Q: The target is a cytochrome b5 heme-binding domain-containing protein from Actinomycetes.

Target sequence: MGYTMDQVKANNTSASCWTVIDNNVYNLTNWISSHPGGAGAIRSLCGVDGTSSFKAQHANQSNPASRLSSYLLGPLSR

Starting antibody Fv: VH: QVQLVQSGAEVKKPGSSVKVSCKASGGSSFSSDTTISWVRQAPGQGLEWMGGILVGDGETNYAQKFQGRVTITADESTSTAYMELSSLRSEDTAVYYCARSLNISAMDVWGQGTTVTVSS VL: DIQMTQSPSSVSTSVGDRVTITCRASQDIDDFLAWYQQKPGKAPKLLIYDASKLQSGVPSRFSGSGSGTDFTLTISTLQPEDFATYYCQQSHKTPFTFGGGTKVDIK

Backbone model:
């Protein structure tokens, strides 16, 4: 059983921040407070499909991709 | 209770370097999600953020003003962070604080401060 | 860099008064704004994070409000121990800049 986009949209704040990247749902809440460049970069992904934004910023960087896996909730259910 | 204990006061000459340590104590330790920031305060002045480090992966960010002169490191196994400032000038005379952020976007635990005096 | 403009720079007031301090960001910082209290010779102490959330152990007479660019710290009933300097700080984007500070003096 996967997660729905409605569930992702409901988690659109800095206190509860979910996003979708490549059809997987992530809880990024704890990354907001620890993001080296500031909370704003992660906050912009909350409650939306952040695939294109994430890939544009991090596609060739191994550290962000590795860190992302620790926030995985599960697959997006369409 | 979580505490950060910093190394003692330093008197330095212009052109030298200083390395300040910041160790978690009181039954606490750094986690991989801990961010350690360094903030300084010149005599009679406000607070100035210098940079910070995410302990788990060592990723750093520095204020442009200090880029090239500051190096921040952390050792998760000893729960200690370090800030080294090179090419010291008299205007670097300040109290240097380390501060922790964990699970919130704010610094909730501060070290006691380390006074660095730069004079010839 | 995001500039944080804090006002007033100082206020002289009496125990029991309501004190309001403002902080304005040069660009939208969402709610990533913290308030700190600093007493002479001491490290800063966190009061408010995420614009309005009270840090554990901080008296409820302290409150924060605002989002975007305009933020307020309020002390509802000033106590003698609230004599201090107060700073705002944004954590939206590096460098995580502070406001210039507001000194609260008790008459």

Structures and outcomes here all come from computer predictions, with nothing measured in a lab.

Numbering is sequential along each chain, with H: for heavy, L: for light and no prefix for the target. What does L:T94L do?

A: L:T94, in CDR-L3, rests against G37 and shares a backbone hydrogen bond with it. Leucine is predicted to be severely damaging, and the model cannot place this mutant reliably. Glycine lets a partner come very close, so a longer side chain may crowd the target's loop.

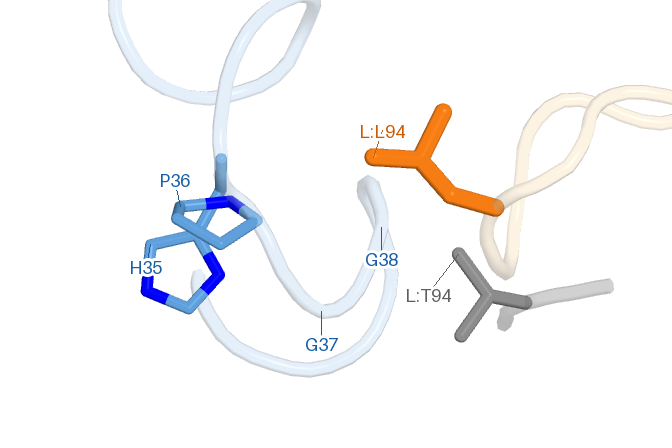
Close-up of L:T94L near H35, P36, G37 and G38, with the old side chain gray, the new one orange and target residues blue. Only one of the repeated predictions is pictured each time, with dashes for its possible hydrogen bonds; a bond that most other predictions lack is treated as absent in the text.

Q: What about L:D31R+L:H92A?

A: L:D31 in CDR-L1 only grazes S14, while L:H92 in CDR-L3 lies against G40 and makes backbone hydrogen bonds with A39 and G40. The predicted effect is negative, with no dependable binding geometry. Losing the ring or reversing the charge could each be responsible.

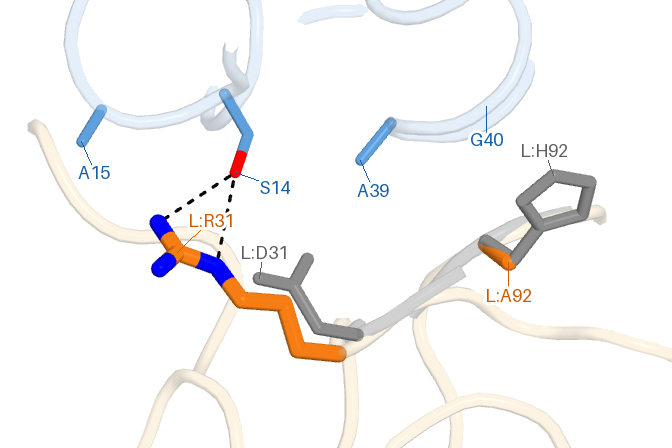
L:D31R+L:H92A, with S14, A15, A39 and G40.

Q: And H:N61L?

A: H:N61, in CDR-H2, touches P36 and hydrogen-bonds to its backbone. The mutant is predicted to bind more weakly, and its placement is uncertain. Leucine is similar in size but nonpolar, so it may leave that backbone without a suitable partner.

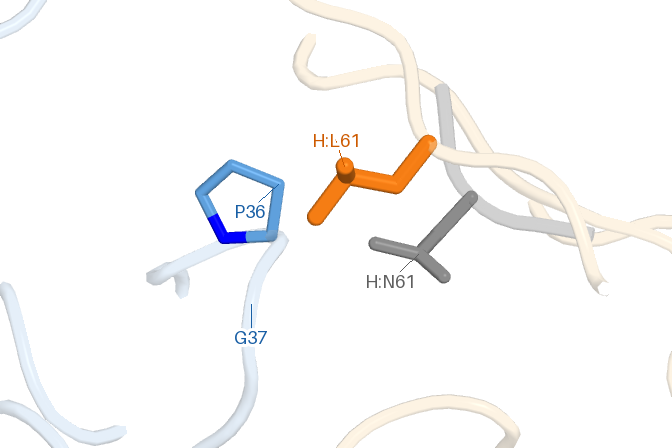
H:N61L beside P36 and G37.

Q: How does L:F32L fare?

A: The ring of L:F32 in CDR-L1 spans S14, I32, A39 and R43. Leucine is predicted to be damaging, and no convincing complex emerges. It is still hydrophobic, but probably cannot cover this patch as a broad, flat ring does.

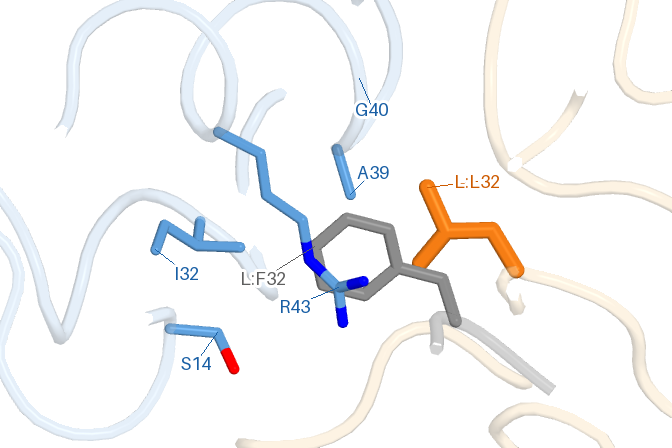
L:F32L among S14, I32, A39, G40 and R43.

Q: What happens with H:S105T+L:T94S?

A: H:S105 in CDR-H3 brushes I32, S33 and A39, and L:T94 holds G37. The pair is predicted to be tolerated, with no real gain, so the starting design remains the current lead. H:T105 settles against S33, and L:S94 keeps both the contact and the backbone bond with G37. Set beside the leucine result, this suggests L:94 needs a small or polar side chain.

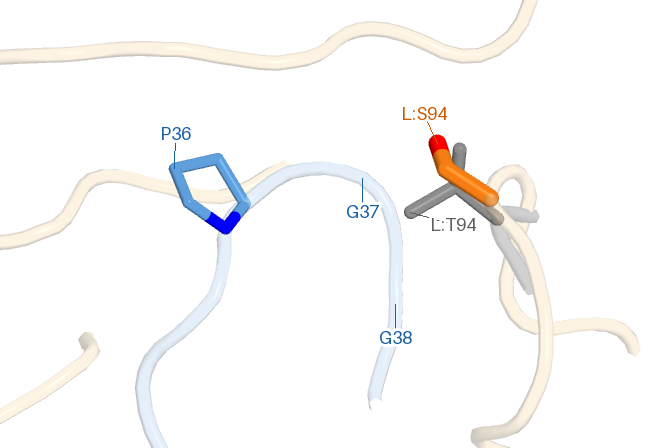
L:T94S near P36, G37 and G38.

Q: What about H:L54Y+L:H92W?

A: H:L54 in CDR-H2 leans on R67, and L:H92 sits at A39 and G40. This mutant is predicted to bind more tightly and becomes the current lead. H:Y54 touches S34 and R67 and hydrogen-bonds to R67. L:W92 keeps the backbone bonds and extends from G40 to R43. Elsewhere, H:S105 meets S33, while H:D57 loses its salt bridge with R67. Large aromatic rings often lie well against arginine, which may help, but this pair alone cannot apportion the credit.

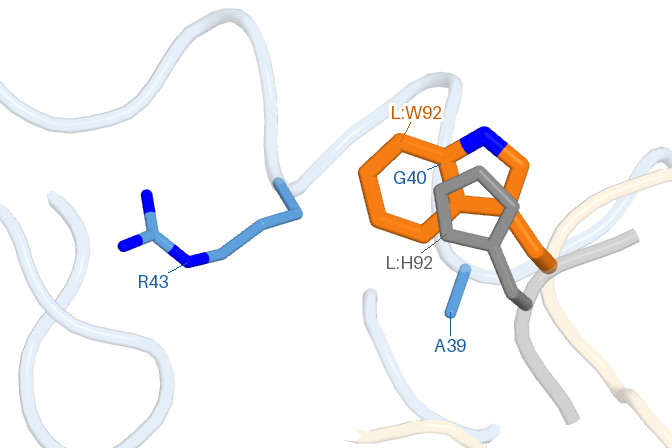
L:H92W with A39, G40 and R43.

Q: On that lead, what does H:Y54P do?

A: It removes the tyrosine that touches S34 and hydrogen-bonds to R67. The predicted effect is neutral, and the lead stands. Proline contacts P36 instead, and H:E59 loses its own contact there. The tyrosine's hydrogen bond appears dispensable.

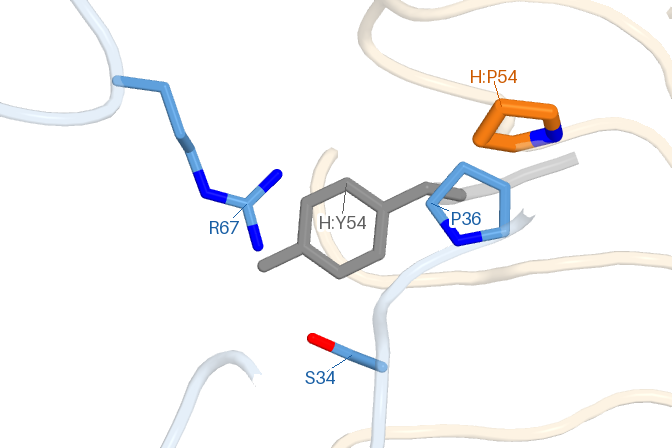
H:Y54P near S34, P36 and R67.

Q: And H:Y54S?

A: The same contacts with S34 and R67 are at stake. Serine is predicted to be tolerated, without displacing the lead. It too touches P36. Since such different residues serve about equally here, L:W92 looks the likelier source of the earlier gain, though it is never tested alone.

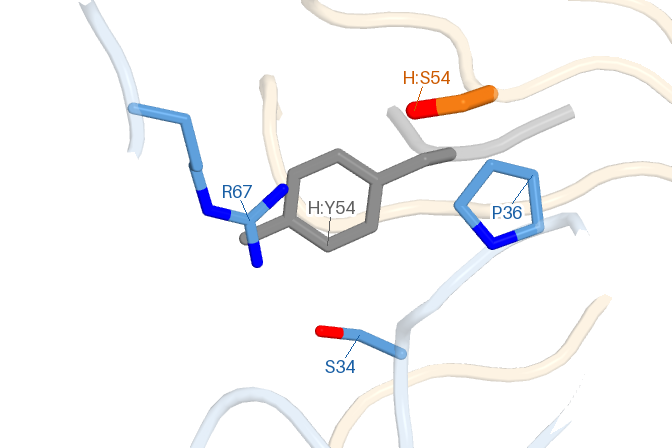
H:Y54S near S34, P36 and R67.

Q: What comes of H:Y54G+L:F32W?

A: In the lead, H:Y54 meets S34 and R67, and L:F32 covers I32 and A39. Together the edits are predicted to weaken binding, leaving the complex poorly defined. H:54 accepts other small residues, so suspicion falls on tryptophan being too bulky for L:32. Glycine could also loosen CDR-H2, however.

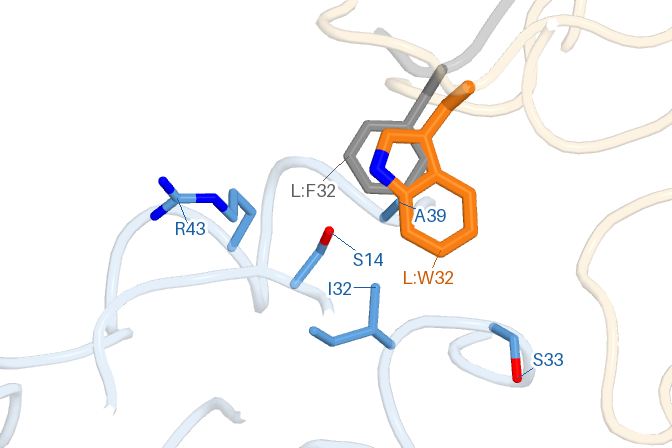
L:F32W among S14, I32, S33, A39 and R43.

Q: How about H:N103Y+H:S105G?

A: Both are in CDR-H3, where H:N103 skims S33 and H:S105 rests against it. The predicted effect is negative. Tyrosine makes only glancing contact with N30, S33 and S34, and glycine forms a backbone hydrogen bond with S33. These contacts do not explain the decline, though added loop flexibility might.

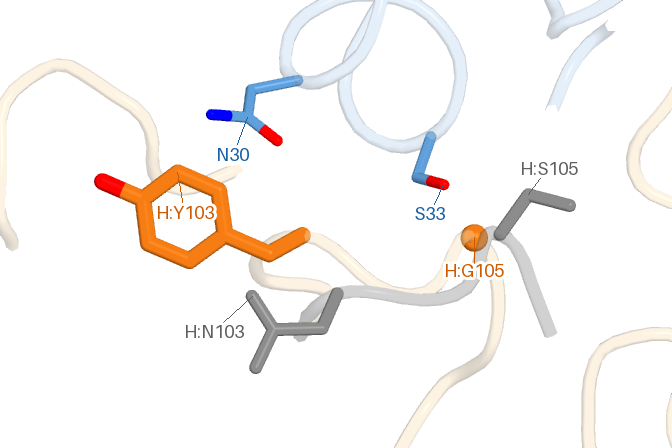
H:N103Y+H:S105G, with N30 and S33.

Q: What does L:W92V+L:K93R do?

A: L:W92 covers G40 and R43 and bonds through its backbone to A39 and G40. Its neighbor L:K93 hardly reaches G37 and G38. The pair is predicted to be strongly damaging, with no trustworthy arrangement on the target. Lysine to arginine is conservative, so valine is the likelier cause: it lacks a ring, and its branching near the backbone may disturb those bonds. Neither edit is isolated.

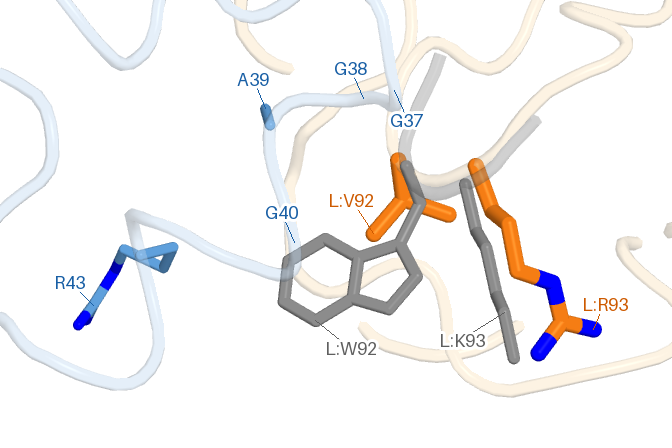
L:W92V+L:K93R, with G37, G38, A39, G40 and R43.

Q: And H:N61R?

A: This replaces the asparagine that touches P36 and bonds to its backbone. The edit is predicted to be advantageous and is carried into the current lead. Arginine gives up that hydrogen bond but lies along both P36 and G37. Unlike leucine, it offers a long, flexible stem with a polar tip, which may let it cover more of the loop without putting a greasy end against the backbone.

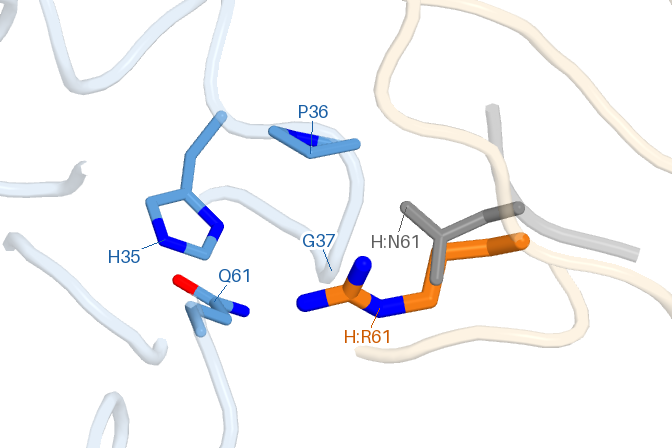
H:N61R near H35, P36, G37 and Q61.

Q: What about H:R61S+H:I104N?

A: H:R61 spans P36 and G37, while H:I104 in CDR-H3 is only just in reach of S33. Binding is predicted to be weaker. Serine touches P36 and restores the hydrogen bond to its backbone, and H:N103 and H:N104 both gain backbone-mediated bonds to S33. But H:S105 leaves S33, and L:T94 loses its backbone bond with G37. The new bonds apparently do not make up for a looser hold on G37, whichever edit causes it.

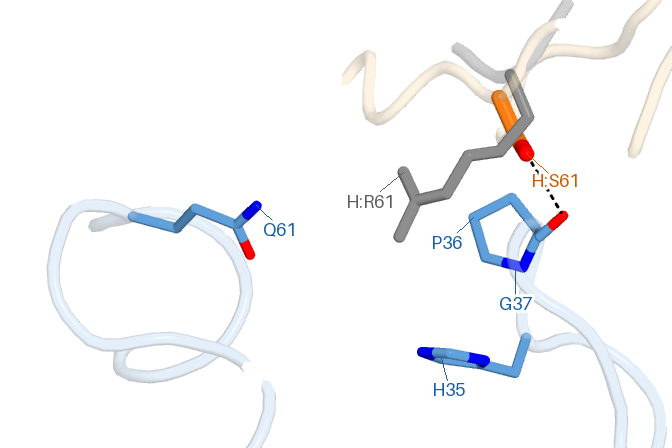
H:R61S near H35, P36, G37 and Q61.

Q: How does H:D57L fare?

A: H:D57 in CDR-H2 now has only a faint contact with R67. Predicted binding is essentially unchanged, so the edit is not kept. Leucine lies against N63 and R67, but nonpolar contact with these polar residues probably brings little.

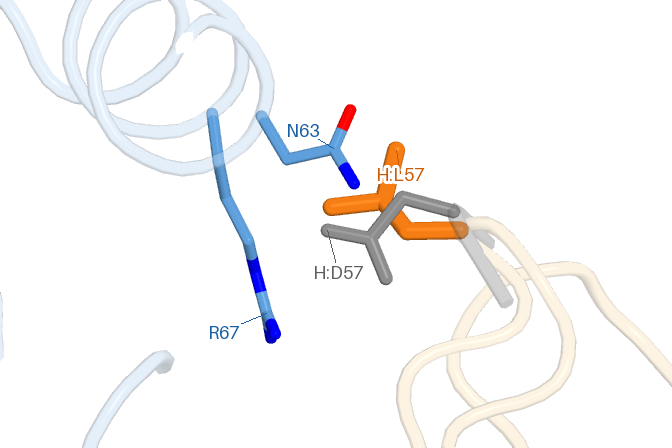
H:D57L beside N63 and R67.

Q: And L:F96L?

A: L:F96 in CDR-L3 rests against G37 and G38. Leucine is predicted to be tolerated, and the lead stays as it is. The new side chain has no consistent contact with the target, which suggests this ring contributes less than the one at L:32.

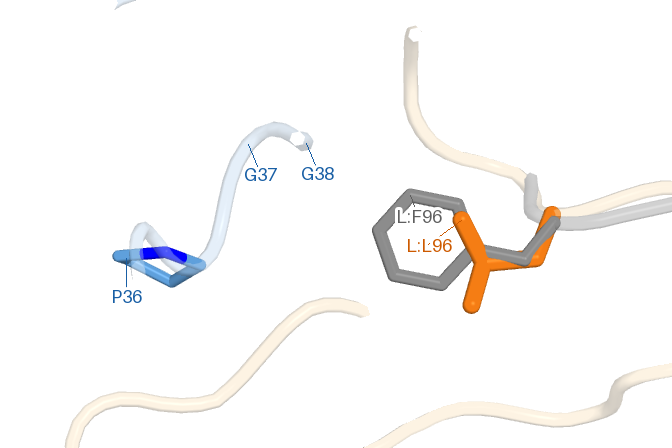
L:F96L near P36, G37 and G38.

Q: What happens with H:T35I?

A: H:T35 in CDR-H1 just brushes S34. The predicted effect is positive, making this mutant the current lead. Isoleucine fits against S34 and P36. H:D33 also gains a salt bridge with R67 and H:Y54 reaches P36, while H:S105 slips off S33. Isoleucine keeps threonine's branched shape but is larger and nonpolar, so it plausibly fills space beside the proline ring.

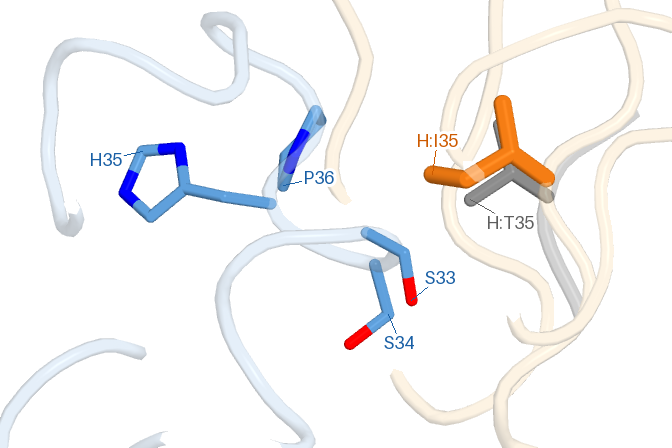
H:T35I with S33, S34, H35 and P36.

Q: What about H:N103G+H:S105T?

A: H:N103 lightly touches S33, and H:S105 is at the fringe of I32, S33 and A39. The predicted effect is negligible, and neither edit is kept. Glycine stays marginal, while threonine again settles against S33. That contact seems to count for little.

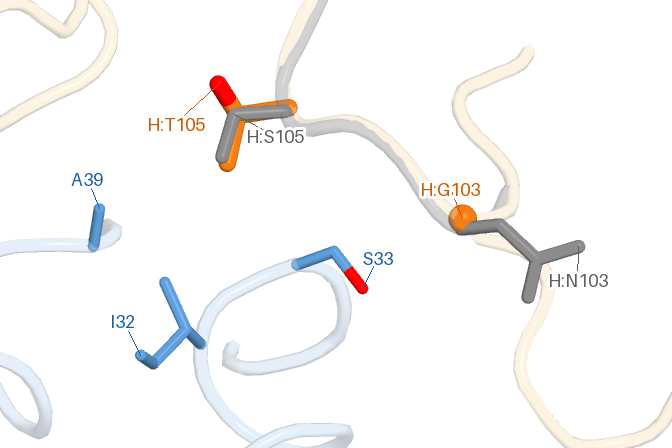
H:N103G+H:S105T, with I32, S33 and A39.

Q: Which design is best overall?

A: The one carrying H:T35I+H:L54Y+H:N61R+L:H92W. It is predicted to bind much more tightly than the start, though its modelled interface is only moderately certain.

Final sequence: VH: QVQLVQSGAEVKKPGSSVKVSCKASGGSSFSSDTIISWVRQAPGQGLEWMGGIYVGDGETRYAQKFQGRVTITADESTSTAYMELSSLRSEDTAVYYCARSLNISAMDVWGQGTTVTVSS VL: DIQMTQSPSSVSTSVGDRVTITCRASQDIDDFLAWYQQKPGKAPKLLIYDASKLQSGVPSRFSGSGSGTDFTLTISTLQPEDFATYYCQQSWKTPFTFGGGTKVDIK

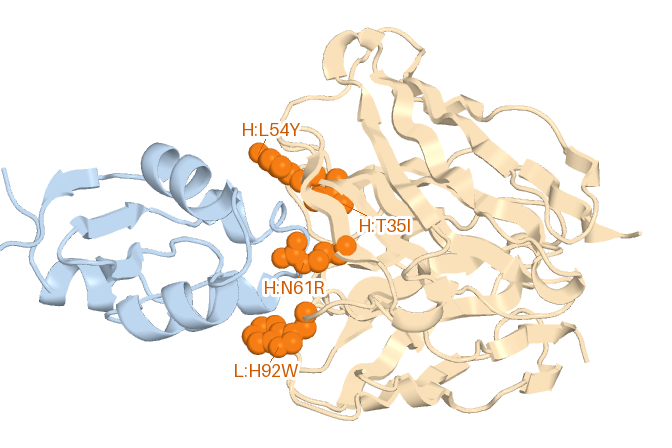
The whole final complex, with the target pale blue, the binder pale orange and side chains that differ from the start as orange spheres.

Q: What does this target want from a binder?

A: The predictions favor a close fit around P36 through G40, a stretch with little side chain to grip. CDR-L3 holds it by backbone hydrogen bonds, from L:S91 to A39, L:W92 to A39 and G40, and L:T94 to G37. Around these, the preferred side chains are a small polar one at L:94, a large aromatic at L:92 reaching R43, and phenylalanine at L:32 over I32 and A39. On the heavy chain, they are nonpolar isoleucine at H:35 against S34 and P36, and long, polar-tipped arginine at H:61 along P36 and G37.

H:D33 and L:D30 form modelled salt bridges with R67 and R43, but no edit tests their worth. H:54, H:57 and L:96 are permissive, and the CDR-H3 changes bring no predicted gain. The predictions argue against leucine at L:94, L:32 or H:61. Less certainly, since these edits come in pairs, they also disfavor tryptophan at L:32 and small residues at L:92 or H:61.